Student: Here is the target, a beta-barrel domain-containing protein from rosids, annotated as retrovirus-related Pol polyprotein from transposon TNT 1-94-like: MLLMAYMDMNKADREDMWFLDSGSSNHMCGMKEYFSDSDESFKDSVNLANNSSMVVIGKGNVRLQVNGIVQIITRVFYVSELKNNLLSIGQLQEIGLTILFQSGKCKVFHPKRGLIMEMKMSSNRMFILLLSLSLEHLLV

And here is the starting minibinder, 66 residues long: EPELILYLEGDTYVFKIKDENGNTYTFKFHKDTEASEAEDRLKKKGLLPIIFKFGFHSAFFKFFFR

Where do they meet?

Tutor: The binder's first strand pairs with the target's strand at T98 to Q102. Binder F56, F60, F63 and F64 cover a neighboring patch, including target loop S22 to S25 and helical I89, G90 and Q93. All structures and binding outcomes here are computed predictions, not measurements. Each mutant is compared with the parent sequence, the best design so far.

Student: Binder L6 makes a backbone hydrogen bond with target I99 and packs against F101. Is L6→R likely to reinforce the interaction?

Tutor: No, it likely undermines it. No reliable pose emerges, perhaps because a long, charged side chain suits this hydrophobic spot poorly.

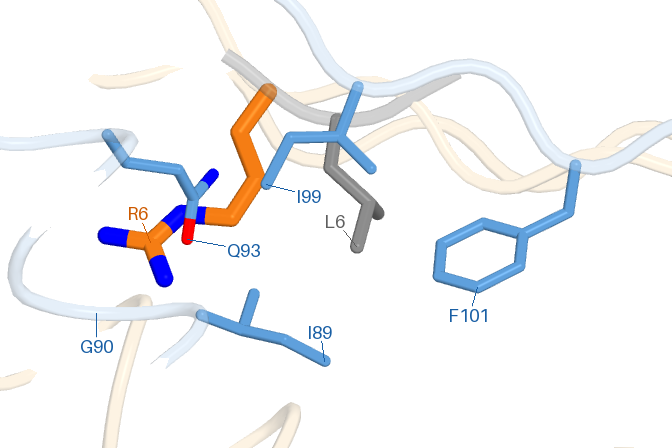
L6→R on the parent's pose near target I99 and F101, with the old side chain gray, the new one orange and target residues blue. Throughout, dashed lines are the polar contacts of just the one model drawn; only those that persist from model to model count as bonds in the text.

Student: Binder I5 rests on target L100, L8 grazes Q93 and E94, and K53 grazes M121 and R125. Do I5→D, L8→F and K53→P together weaken binding?

Tutor: Yes, they are predicted to, and the pose is uncertain. Aspartate could spoil nonpolar packing and proline could disturb the helix, but their effects can't be separated.

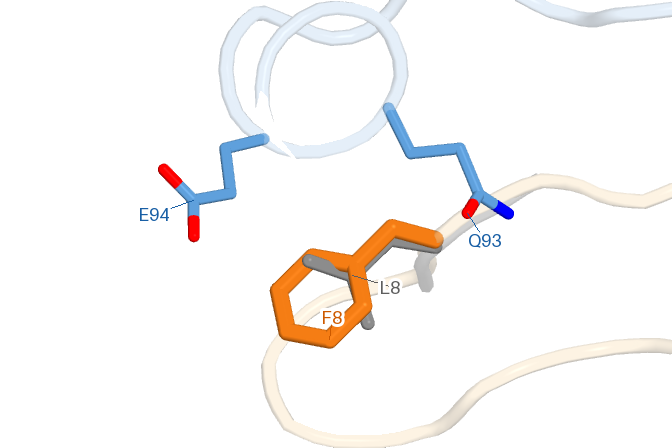
L8→F on the parent's pose, beside target Q93 and E94.

Student: Binder P2 skims target F101 to S103, L4 pairs backbones with F101 and packs against it, and Y13 leans on Q93. Is a mutant with P2→A, L4→M and Y13→I worse?

Tutor: No, they're predicted to be comparable, so the parent stays. M4 keeps leucine's contacts, plausibly because it is flexible and nonpolar. I13 only brushes Q93, while binder G55 gains a backbone hydrogen bond to target S22.

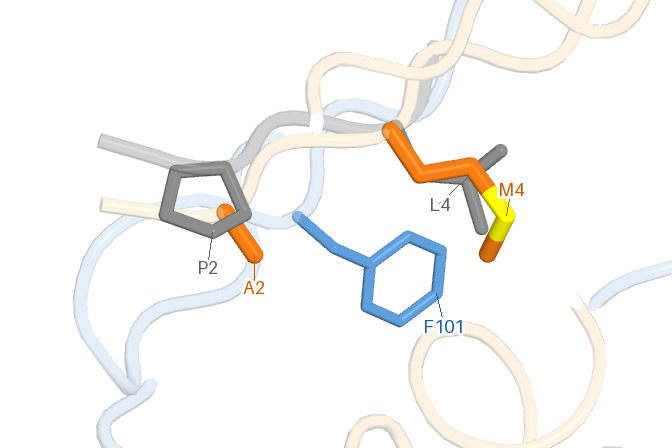
L4→M and P2→A beside target F101.

Student: After L4→Y alone, at that same contact with target F101, how well does it bind?

Tutor: Probably less well than before, with no dependable pose. A rigid ring may not fit where leucine and methionine do.

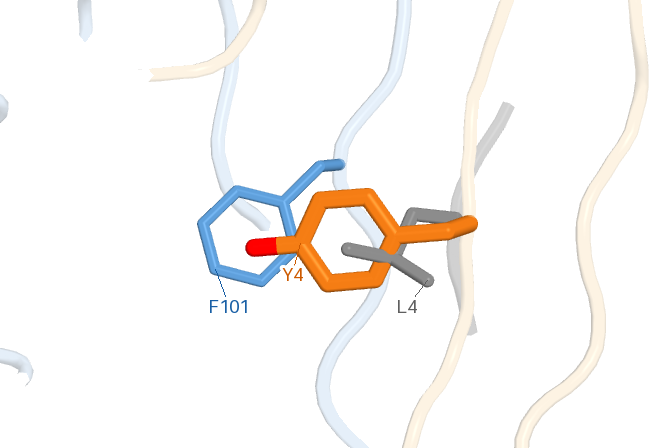
L4→Y on the parent's pose, beside target F101.

Student: Binder E1 hydrogen-bonds to target S103, Y7 lies on T98, and F54 on F101. Which binds more strongly, the parent or E1→N, Y7→R and F54→Y?

Tutor: The parent, by prediction. The mutant has no convincing pose, so contacts can't identify a culprit.

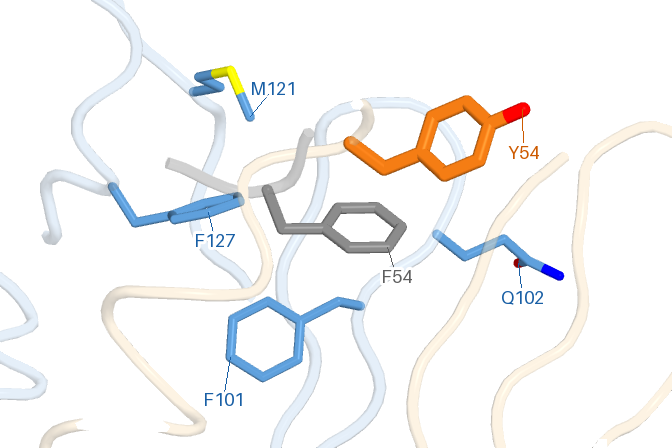
F54→Y on the parent's pose, near target F101, Q102, M121 and F127.

Student: Binder E3 hydrogen-bonds to target Q102, while L4 and L6 both touch F101. Are E3→L, L4→Y and L6→F likely to strengthen the interaction?

Tutor: No, they likely undermine it, and the placement is unreliable. L4→Y is unfavorable by itself, so this says little about the other edits.

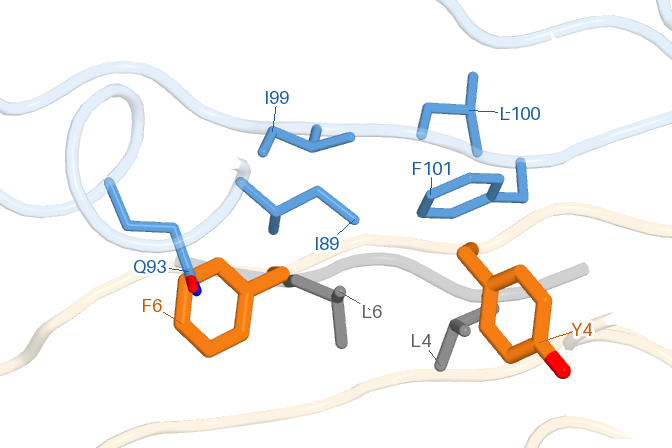
L6→F and L4→Y on the parent's pose, near target I99 to F101.

Student: Do L4→Y, I5→V and F56→M weaken it? Binder L4 meets target F101, I5 meets L100, and F56 meets S22, I89 and F101.

Tutor: Yes, weaker binding is expected, again without a settled pose. The other edits don't rescue the tyrosine, though either might be harmless alone.

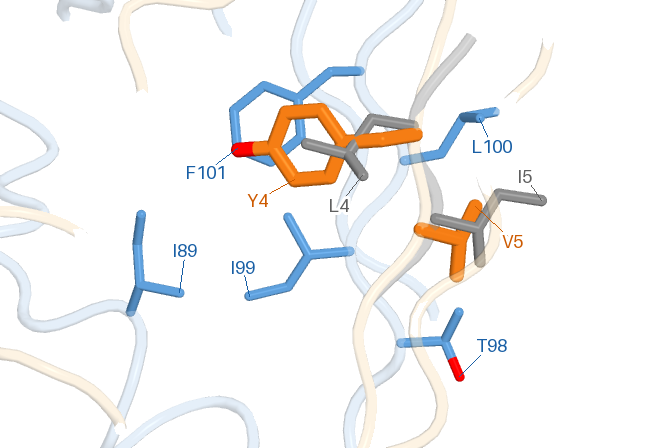
L4→Y and I5→V on the parent's pose, along target T98 to F101.

Student: Binder F63 covers target S22 to S25, I89 and G90. Is F63→Q worse than the parent?

Tutor: No, it's predicted to be better, and becomes the parent sequence. Q63 hydrogen-bonds to the backbone of target S22, I89 and G90, and still packs against S22 and I89. Its amide probably satisfies polar groups that a phenyl ring can only cover. Binder L6 also gains contact with target Q93, and F64 with G90.

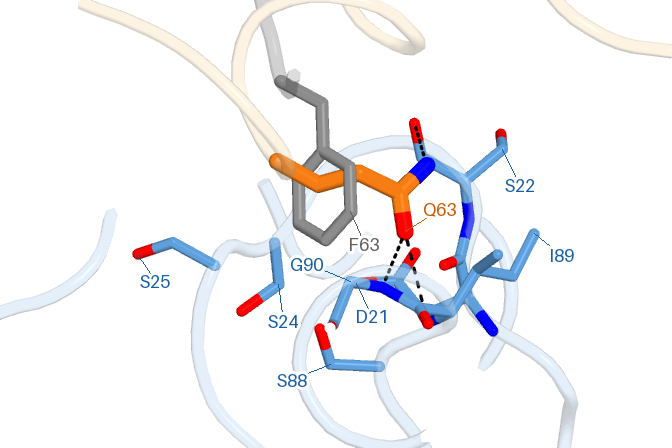
F63→Q among target S22, S24, S25, I89 and G90.

Student: Binder Y7 packs against target T98, and its backbone now hydrogen-bonds to Q93. How well does Y7→K bind?

Tutor: Probably about as well as before. K7 loses the packing but keeps the backbone bond, suggesting that the ring contributes little.

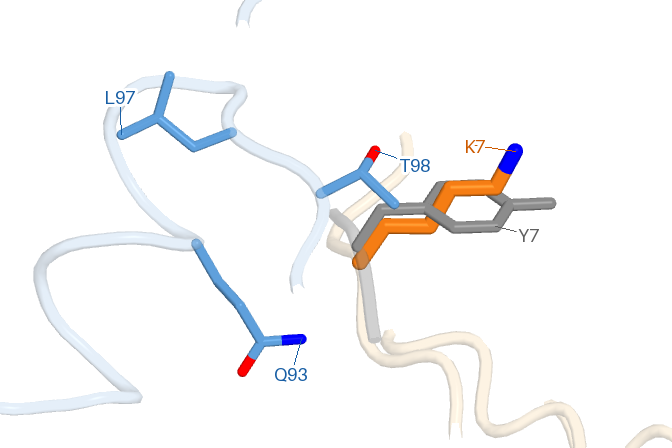
Y7→K near target Q93, L97 and T98.

Student: And how does Y7→F, at those same contacts, rank against the parent?

Tutor: They look equivalent in the predictions. F7 keeps both contacts, so the hydroxyl seems dispensable. Neither edit is carried forward.

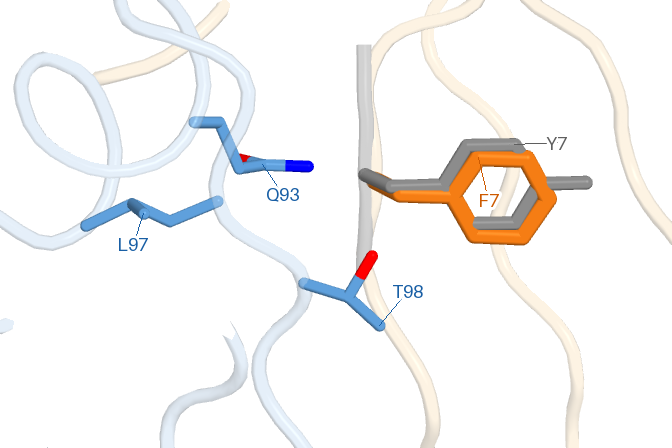
Y7→F near target Q93, L97 and T98.

Student: Binder F54 rests against target F101 and Q102. Is F54→D likely to reinforce binding?

Tutor: No, it likely undermines it severely, leaving no trustworthy pose. Aspartate presumably removes aromatic packing and puts a charge beside a hydrophobic ring.

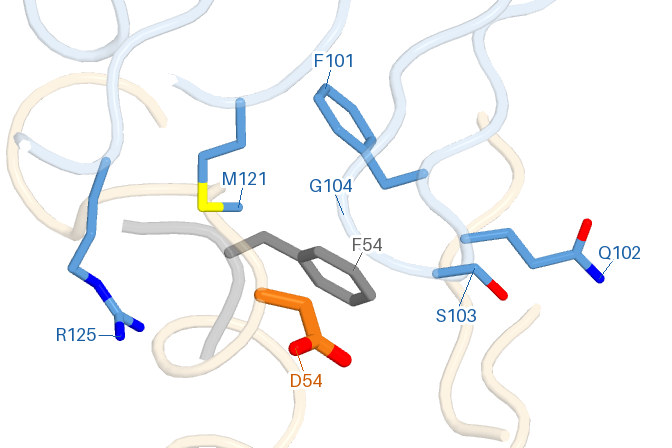
F54→D on the parent's pose, near target F101, Q102, M121 and R125.

Student: Binder E1 bonds to target S103, L4 pairs with F101, and F64 covers I89, G90 and Q93. Do E1→Y, L4→I and F64→V weaken the interaction?

Tutor: Yes, greatly, according to the prediction, and the pose is doubtful. Isoleucine's branching or valine's smaller size could spoil the fit, but no edit is isolated.

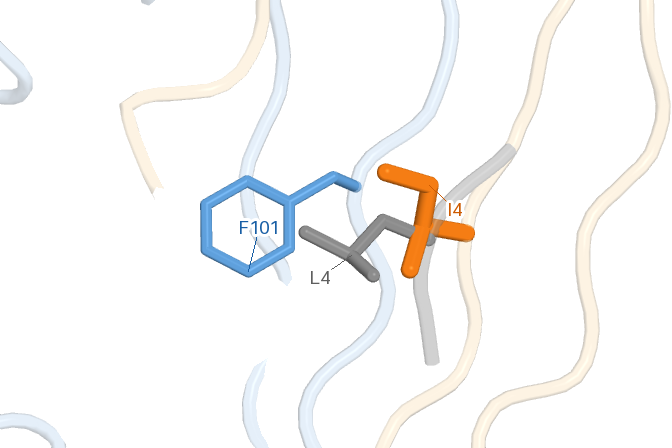
L4→I beside target F101.

Student: Binder H57, in a loop, has no consistent contact with the target. Is H57→D worse?

Tutor: No, it's predicted to be far better, and is carried forward. D57 touches target M1 but also sits near the like-charged D21. Binder F56 trades target S22 for D21 and F127, and F60 gains I89, while L6 loses Q93 and Q63 loses its bond to G90. The loop may settle differently, but these contacts don't clearly explain so large a gain.

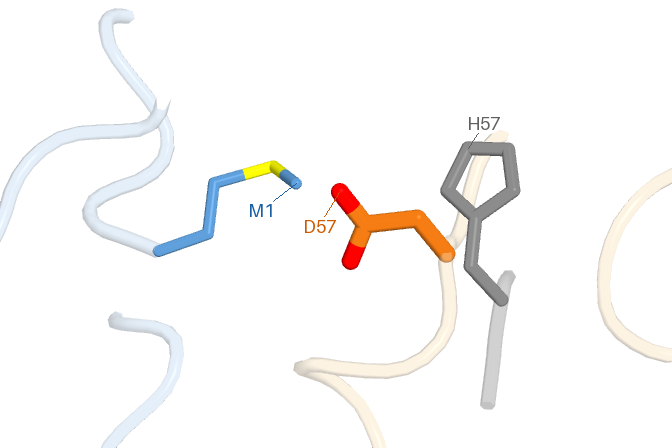
H57→D beside target M1.

Student: Binder F52 only brushes target R125. How well does F52→A bind?

Tutor: Probably less well than before. A52's backbone hydrogen-bonds to R125, but binder F54 loses contact with target M121, and K62 and Q63 lose backbone bonds to target S25 and S88. The ring may support the binder's own shape.

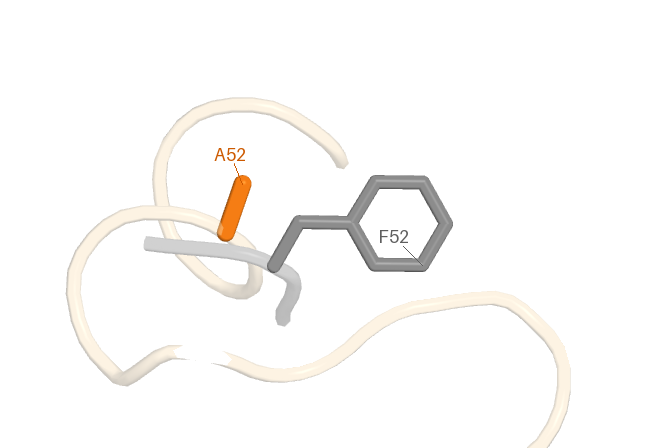
F52→A, with no target residue close enough to draw.

Student: Back to binder L6, paired with target I99 and touching F101. Which ranks higher, L6→E or the parent?

Tutor: The parent is predicted to bind much more strongly, and the mutant finds no credible pose. With both charges now unfavorable, the position seems to need a nonpolar side chain.

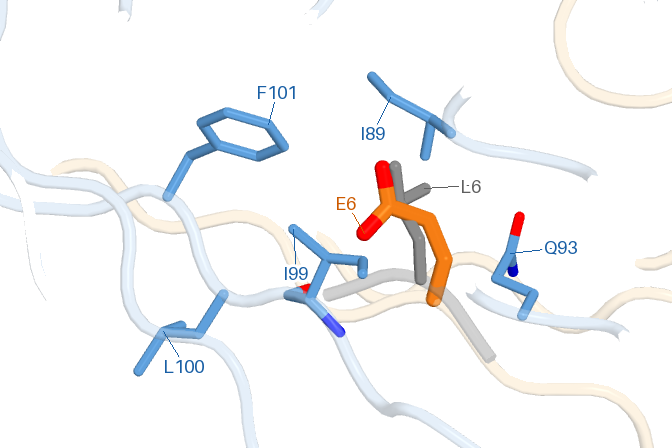
L6→E on the parent's pose, near target I89, Q93, I99 and F101.

Student: Binder K53's backbone bonds to target R125, F56 touches D21, I89, F101 and F127, and F64 touches I89, G90 and Q93. Are K53→A, F56→L and F64→Q likely to reinforce binding?

Tutor: Yes, they likely do, and this mutant becomes the parent sequence. A53 keeps the backbone bond, L56 packs only on F101, and Q64 hydrogen-bonds to Q93. Binder F60 gains target S22 and Q63 gains S25, while Y7 loses its bond to Q93, and L8 and Y13 lose E94. The new polar pairing or the removal of a positive charge near R125 might help, but the credit belongs to the set.

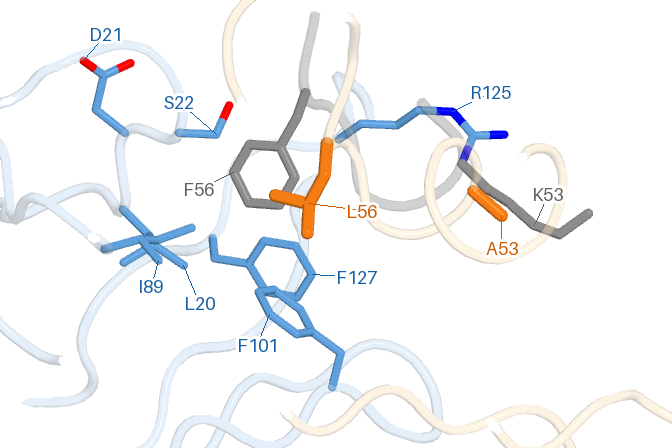
F56→L and K53→A near target D21, I89, F101, R125 and F127.

Student: Binder P2 skims target F101 to S103, L8 packs against Q93, and F60 against S22 and I89. Do P2→D, L8→I and F60→E weaken binding?

Tutor: Yes, a large loss is predicted. D2 still skims the same residues, I8 only grazes Q93, and E60 keeps S22 but loses I89. Binder Y13 and F54 lose target Q93 and Q102, respectively. Replacing hydrophobic cover on I89 with a charge is a plausible cause, though not an isolated one.

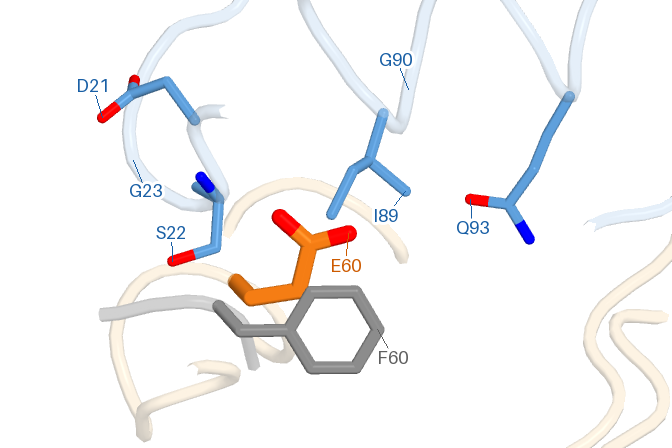
F60→E near target D21, S22, I89 and Q93.

Student: Is L6→Y worse than the parent? Binder L6 still pairs with target I99 and touches F101.

Tutor: Yes, it's predicted to be far worse. Y6 keeps the backbone pairing, packs against I89 and Q93 and hydrogen-bonds to Q93, but leaves F101. Binder E1, F54 and F60 lose their contacts with target S103, Q102 and I89, respectively. The larger ring seems to disturb its surroundings, so size probably matters here as well as polarity.

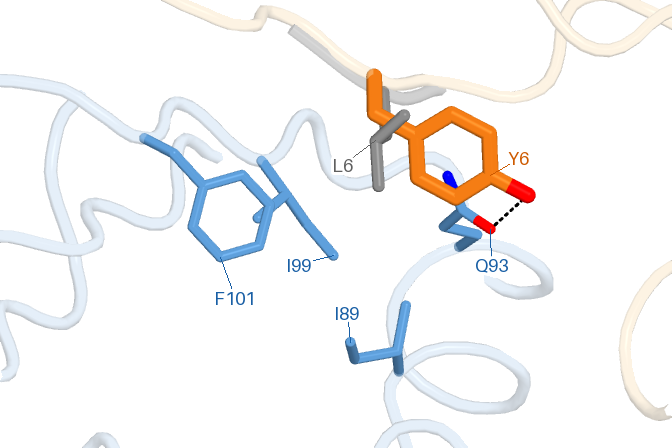
L6→Y among target I89, Q93, I99 and F101.

Student: Binder L4 pairs with target F101, L8 touches Q93, and Q64 hydrogen-bonds to Q93. After L4→E, L8→I and Q64→L, how well does it bind?

Tutor: Probably far less well than before. The pose shifts: E4 barely reaches F101, binder L6 pairs with it instead, and I8 takes over target I99. L64 moves to target S22, and binder E1 and E3 lose contacts with S103 and Q102. The strand may slide to keep glutamate off the hydrophobic surface, although the other edits could contribute.

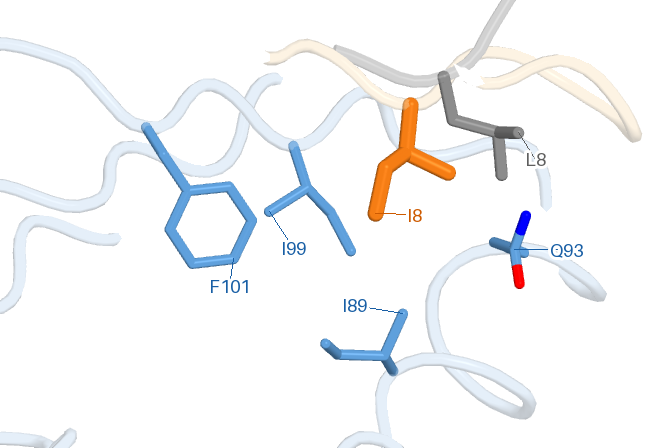
L8→I near target I89, Q93, I99 and F101, with the old binder laid onto the new pose.

Student: Which design comes out best overall?

Tutor: The one carrying K53→A, F56→L, H57→D, F63→Q and F64→Q. It has a confident modelled interface and is predicted to bind far better than the start.

Its sequence is: EPELILYLEGDTYVFKIKDENGNTYTFKFHKDTEASEAEDRLKKKGLLPIIFAFGLDSAFFKQQFR

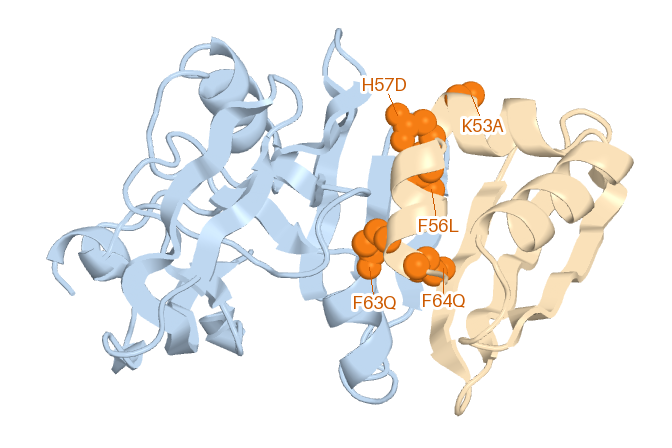
The final complex, with the target pale blue, the binder pale orange and side chains that differ from the start as orange spheres.

Student: So what does this target want from a binder?

Tutor: The predictions favor a strand paired with target I99 and F101, with medium-sized nonpolar side chains: leucine at binder position 6, and leucine or perhaps methionine at 4. Binder F54 and L56 complete the packing around target F101, and F60 covers I89. F52 seems to help indirectly, while position 7 tolerates lysine or phenylalanine.

At the polar edge they favor glutamine at binder position 63, although in the final model it packs against target G23 to S25 without its earlier hydrogen bonds. Q64, bonded to target Q93, is favored as part of a set, and D57 is strongly favored for unclear reasons.

They argue against tyrosine at binder position 4 or 6, charge at 6, aspartate at 54 and, less certainly, glutamate at 4 or 60. A new hydrogen bond appears to be poor compensation for disturbing the packing around target F101.